# Side-chain variants of a minibinder against an actinomycete polyketide cyclase/dehydrase

The target was a polyketide cyclase/dehydrase from Actinomycetes.

Target sequence: MTTLTLHATGPVAPAEAWDRYLHPARWSSWAPQILGVDTAADRITQGVTGRVRGPLGVTVPFVVDEVDDGSRRWRWTVQVGPARMTLLHWVTSGPDGGTTTGLRVRGPLPLAAGYAPAALVALHGLVRS

Starting binder sequence: PPLSPKKRLQRFFYEFFLELNTRMVRIFRDEMGLPDEIIDEVLRVMEKAIKLFQALMESPDESFFDEDADDQELDLNN

Here is the predicted structure of the unmutated complex.
């Protein structure tokens, strides 16, 4: 079991960055590894399920474990083959009205390390216009 | 010698993440217009991730999908 933490800072306002997290239909607009999301939910809440469509025909089932609007944190669990990863995201204020977003990944070392570069790109995408 | 089921799965994920991350860097450079320092940050993380994966591929078959309770913090940004 491995935990790693990533951050990205950019000019997007915190409320907008948080909105980009809350709505699965928006995920492909800031995360290049996400081609689309199959879910019945318009907005994430605890218990929302779905599948993320990635490149190379990969689909990744997920469940949203927790969404806390007050602290702007949310957590979800994704199924990658026989293994699971848990992803905790948050939004905090950054310089000049912008945002610092964080991600804590917990999972088997090869999954956490292997995903880290793509995740970092996505975090930068989230906080930039 | 033939790879164990665990080693075959490790190789699959290694090849998948290598391809994913290569595509992400190409998109990052060519389409998103990000500053060079952010691109360099991503490349440093990618290099460390590749090295960790290669070390895992060379190790005994005991550590892939290790779900024991020991928390291990990985720093890819130092």

All structures and binding outcomes here were predicted from models of the interface, and none was measured.

## The binder's strand, the loop before it and helix 2

The first step was D71E, and the predicted call was no difference from the starting design. On the binder's strand, D71 formed a salt bridge with target R106. Glutamate, one methylene longer, preserved that bridge and added a hydrogen bond to target T3. Either acid apparently served the arginine, and the starting sequence remained the working design.

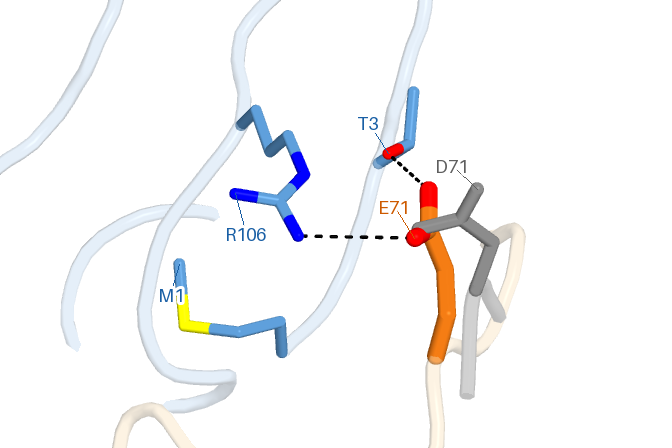
D71E beside target M1, T3 and R106, with the old side chain in gray, the new one in orange and target residues in blue. Each close-up shows one of several predicted models, with close polar atoms joined by dashes; a bond that most other predictions lack is treated as absent in the text.

Computationally, the binder carrying M46D bound comparably to the working design. In helix 2, aspartate lay against target P117 as methionine had. Elsewhere, binder E67 gained a salt bridge with target R84, while binder F65 lost target L111. A charge at a nonpolar contact is often costly, but these shifts may have offset any penalty. M46 was retained.

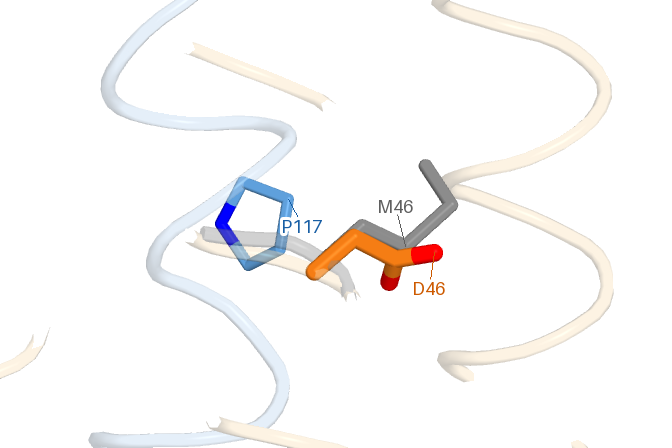
M46D beside target P117.

If tested, D70P should come out ahead of the working design. This loop residue, just before the binder's strand, only grazed target M1 as either aspartate or proline. The contacts changed farther away: binder F13 and F65 gained contact with target P110, and binder L52 met target L109, while binder M24, A49 and L56 drew back from target V121, A113 and P110, respectively. Proline restricts the backbone, so it may have favored a loop shape that suited the target. D70P was carried forward.

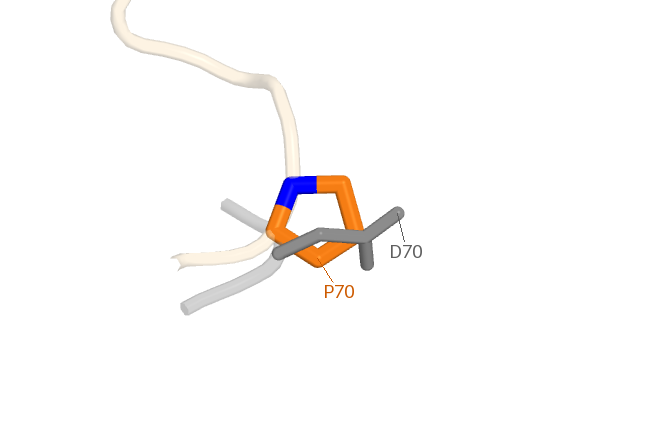
D70P, with no target residue near enough to be drawn.

For A49M+D71E, the predicted call was an improvement on the working design. In helix 2, A49 had scarcely reached target A113, whereas methionine rested against target G114. Glycine leaves room on a helix surface that a long, flexible side chain could plausibly fill. E71 maintained the salt bridge with target R106, and binder Q72 gained a hydrogen bond and close contact with target T2, although binder F13 lost target P110. D71E had been neutral in an earlier background, but A49M was never examined alone, so the gain was assigned to the pair. Both entered the working design.

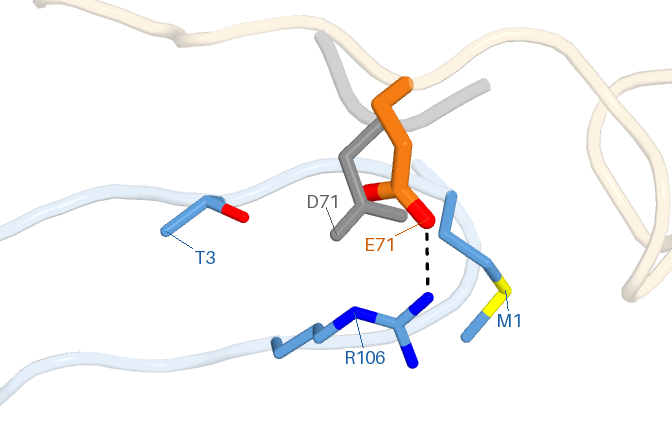
The D71E mutation of A49M+D71E, beside target M1, T3 and R106.

## The end of helix 1

In the models, the binder carrying F28A bound more favorably than the working design. Phenylalanine had contacted target V121 and H124, and alanine retained only V121. Binder M32, a turn farther along, now reached target V121 and R128, while binder L34 and I38 lost R128 and binder F53 lost target G114. The ring may have crowded the target helix, so that removing it let the neighboring methionine settle in. F28A was kept.

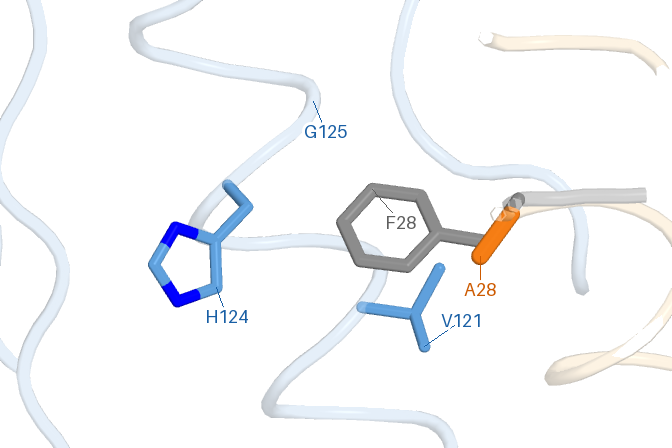
F28A beside target V121, H124 and G125.

## The nonpolar surface around target P110

In a test, L52I would be expected to finish level with the working design. The leucine in helix 2 touched target L109, and isoleucine touched both L109 and A113. Binder L76 also gained target L4, while binder F13 lost target V80. The site seemed to accept either branching pattern in a nonpolar side chain of this size, and L52 stayed.

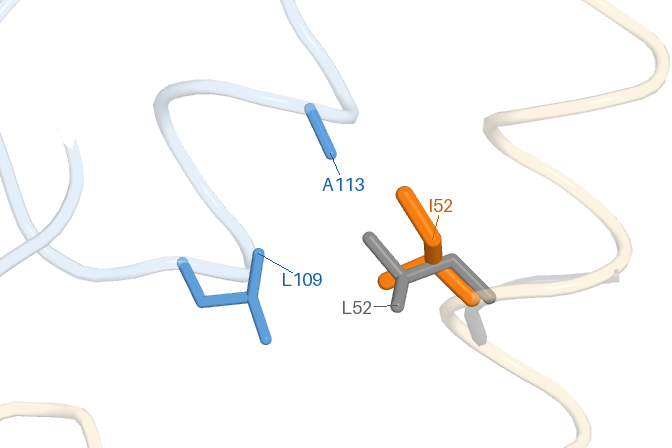
L52I beside target L109 and A113.

For F64W, the prediction was no difference from the working design. In the loop after helix 2, phenylalanine had lain across target L109 and P110, whereas tryptophan engaged only P110. Binder L76 again picked up target L4. The larger ring apparently found no additional useful surface, and it was not adopted.

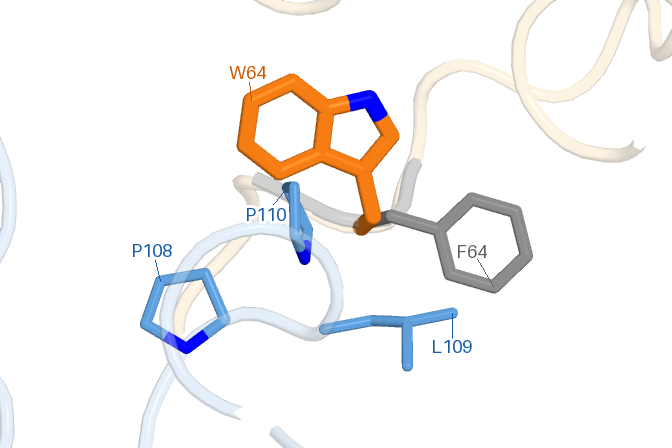
F64W beside target P108, L109 and P110.

Computationally, the F13Y binder bound about as well as the working design. Tyrosine preserved the contacts of this helix 1 ring with target V80 and L111 and added hydrogen bonds to the backbone of target V80 and A83. Binder F53 also regained target G114. A hydroxyl must give up water to enter an interface, so the new bonds may only have repaid that cost. F13 was retained.

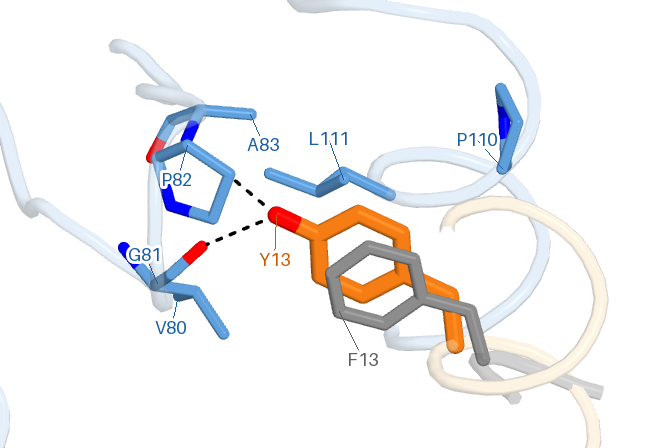
F13Y among target V80, G81, P82, A83, P110 and L111.

If F64W+N77V were tested, it should match the working design. This time tryptophan contacted target P108 and P110, in place of phenylalanine's L109 and P110. Near the binder's C terminus, valine gave up the hydrogen bond from N77 to the backbone of target T5 and merely brushed T5 and L6. Binder F53 gained target G114, and binder F13 lost target V80. Since F64W alone had also been neutral, the asparagine's bond probably contributed little. Neither mutation was kept at this step.

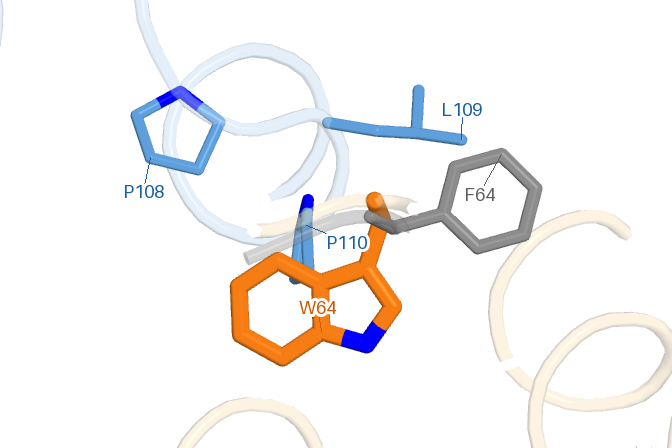
The F64W mutation of F64W+N77V, beside target P108, L109 and P110.

## The target's N-terminal strand and the flanking contacts

The predicted call on R23T+Q72F was no change from the working design. In helix 1, R23 had leaned on target L56, whereas the shorter threonine found no consistent partner. On the binder's strand, F72 preserved the backbone hydrogen bonds to target M1 and T3 and still touched T2, but it traded the hydrogen bond with T2 for contact with target L109. Strand pairing runs through the main chain, which may explain the tolerance, although opposing effects of the two mutations could not be excluded. The pair was set aside.

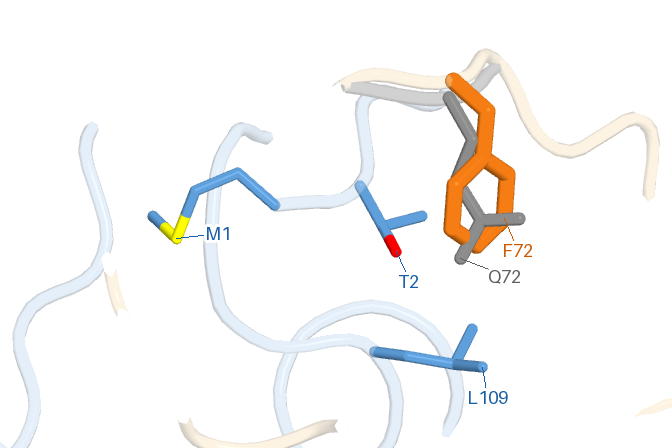
The Q72F mutation of R23T+Q72F, beside target M1, T2 and L109.

As modelled, the binder carrying E67L+L76D bound comparably to the working design. At loop position 67, leucine exchanged a salt bridge with target R84 for nonpolar contacts with target A83 and P108. In the binder's tail, L76 had only skimmed target L4 and A116, and aspartate made similarly faint contact with target R104. Binder M24 regained target V121, while binder Q72 lost its hold on target T2. Gains and losses may have balanced, and the working design was unchanged.

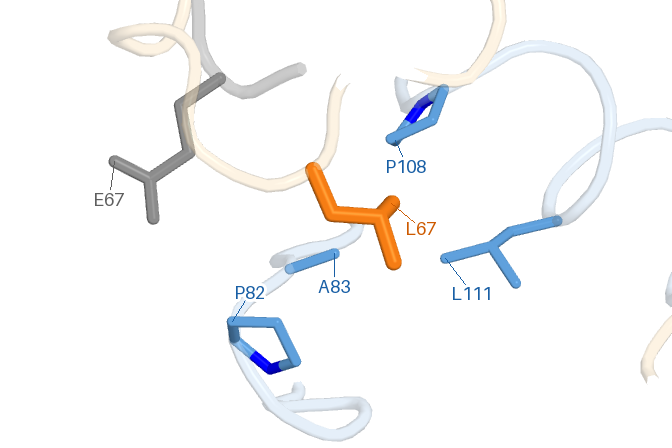
E67L beside target P82, A83, P108 and L111, with the old binder superimposed on the new pose.

## The helix faces opposite target L109 and P110

If tested, L56A should come out even with the working design. Shortening this helix 2 side chain left it only marginally in touch with target L109, while binder F53 gained target G114 and binder L76 gained target L4. Binder L52 and F64 also contacted L109, which may have made this leucine dispensable. With no predicted benefit, the mutation was not carried forward.

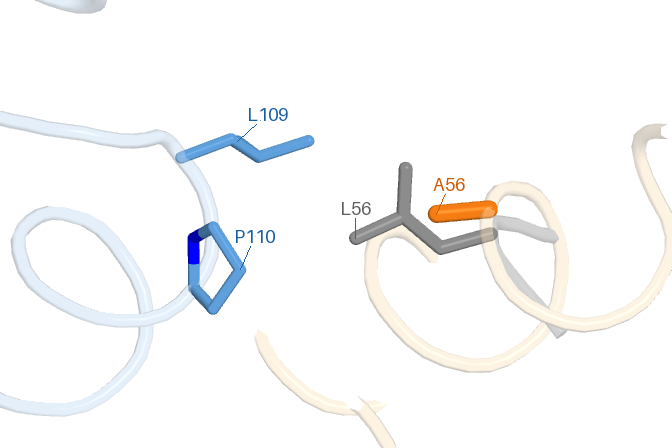
L56A beside target L109 and P110.

For Q10L+N77V, the call was better predicted binding than the working design. Q10 in helix 1 had no stable contact with the target, but leucine reached target P110, whose nonpolar ring suits an aliphatic partner. V77 again lost the hydrogen bond to the backbone of target T5 and lay loosely by T5 and L6. Binder F64 gained a backbone hydrogen bond with target L109, and binder F53 and L74 met target G114 and A113, respectively. The earlier neutral step containing N77V was consistent with a role for the leucine, but no variant isolated Q10L. The two were carried forward together.

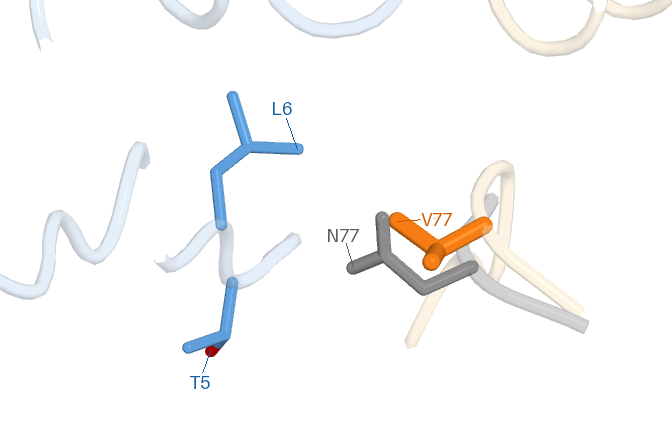
The N77V mutation of Q10L+N77V, beside target T5 and L6.

## The edges of the interface

Computationally, the binder carrying M32Y bound much like the working design. At the end of helix 1, methionine had contacted target P32, V121 and R128. Tyrosine retained P32 and R128 but exchanged V121 for target G125, while binder M24 took up contact with V121. Much the same surface therefore seemed to be covered in both designs, and M32 stayed.

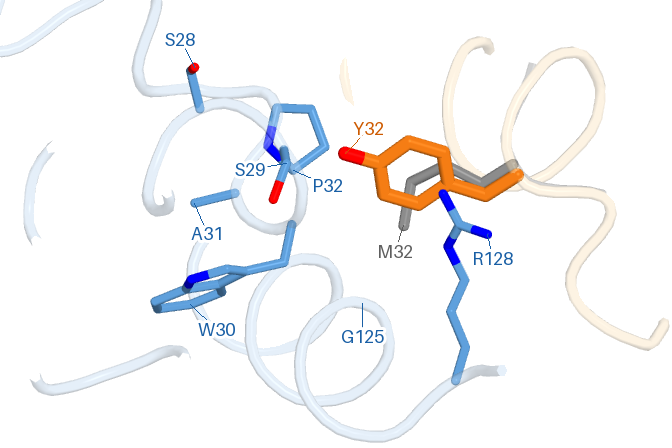
M32Y among target S28, S29, W30, A31, P32, G125 and R128.

A test of F16L+E71V should place it level with the working design. In helix 1, F16 had rested on target L56 and V58, which leucine hardly reached. On the strand, valine replaced the salt bridge to target R106 with a contact to target T3. Binder A69 and P70 lost their backbone bonds to target M1, and binder R23 lost target L56. In return, binder M24 and F65 met target V121 and L111, respectively, and binder E73 formed a hydrogen bond with target T3. The contacts did not clearly explain why such losses were tolerated. Neither mutation was adopted.

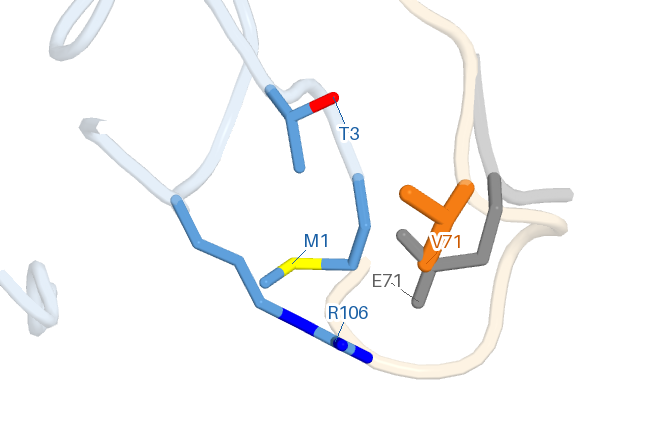
The E71V mutation of F16L+E71V, beside target M1, T3 and R106.

For F64Y+L76I, the predicted call was no difference from the working design. Tyrosine stayed against target P110 but lacked the backbone hydrogen bond that F64 made with target L109. In the tail, isoleucine kept leucine's contact with target A113 and added A116, while binder L74 lost A113 and binder R23 lost target L56. The pair appeared to redistribute contacts without improving the fit, and it was not kept.

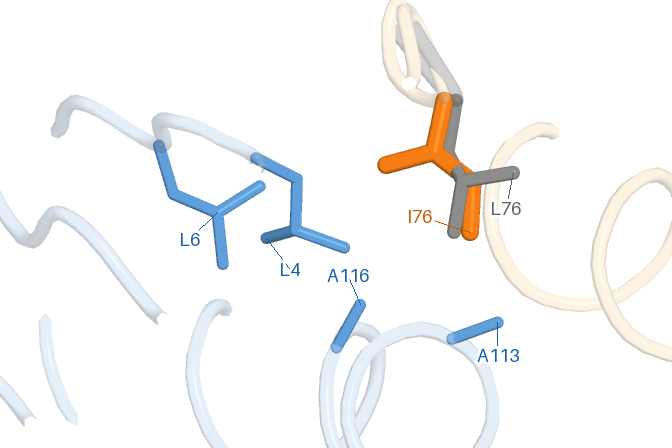
The L76I mutation of F64Y+L76I, beside target L4, L6, A113 and A116.

## The interface as a whole

The best design in the series carried Q10L+F28A+A49M+D70P+D71E+N77V. It was predicted to bind far better than the starting design, and its interface was modelled with confidence.

Final binder sequence: PPLSPKKRLLRFFYEFFLELNTRMVRIARDEMGLPDEIIDEVLRVMEKMIKLFQALMESPDESFFDEDAPEQELDLVN

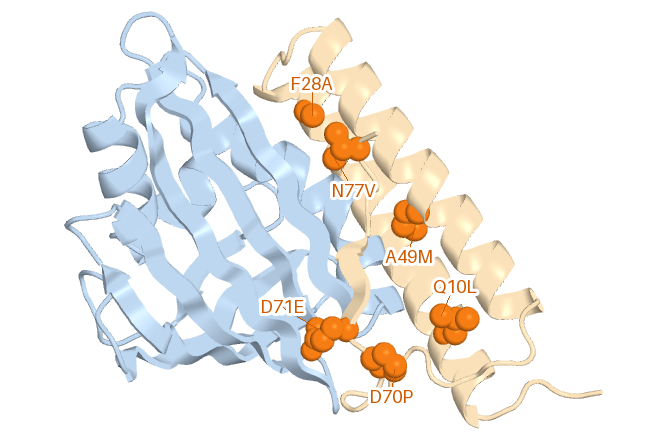
The final complex, with the target in pale blue, the binder in pale orange and the side chains that differ from the start as orange spheres.

The predictions favored a largely nonpolar pair of helices covering the target from L109 to H124. Binder L10, F13, F17, M49, L52 and F53, joined by loop residues F64 and F65, surrounded the start of this stretch. Binder L20, M24, V42 and V45 continued along it, with N21 hydrogen-bonded to the backbone of target G114 and A118. Binder residues 69 to 74 added backbone pairing with the target's N-terminal strand. Many of these positions were never varied, so their importance was inferred from contacts alone.

Among the binder positions that were varied, the predictions favored a small side chain at 28 and proline at 70. They also favored methionine at 49 together with glutamate at 71, and leucine at 10 together with valine at 77. The choices to avoid were a bulky phenylalanine at 28 and aspartate at 70. Larger or more polar rings at 13 and 64 brought no predicted gain, nor did a ring at 32, while positions 46, 52 and 56 tolerated the replacements tried. Overall, the predictions appeared to favor side chains sized to the available space over added bulk or extra side-chain hydrogen bonds.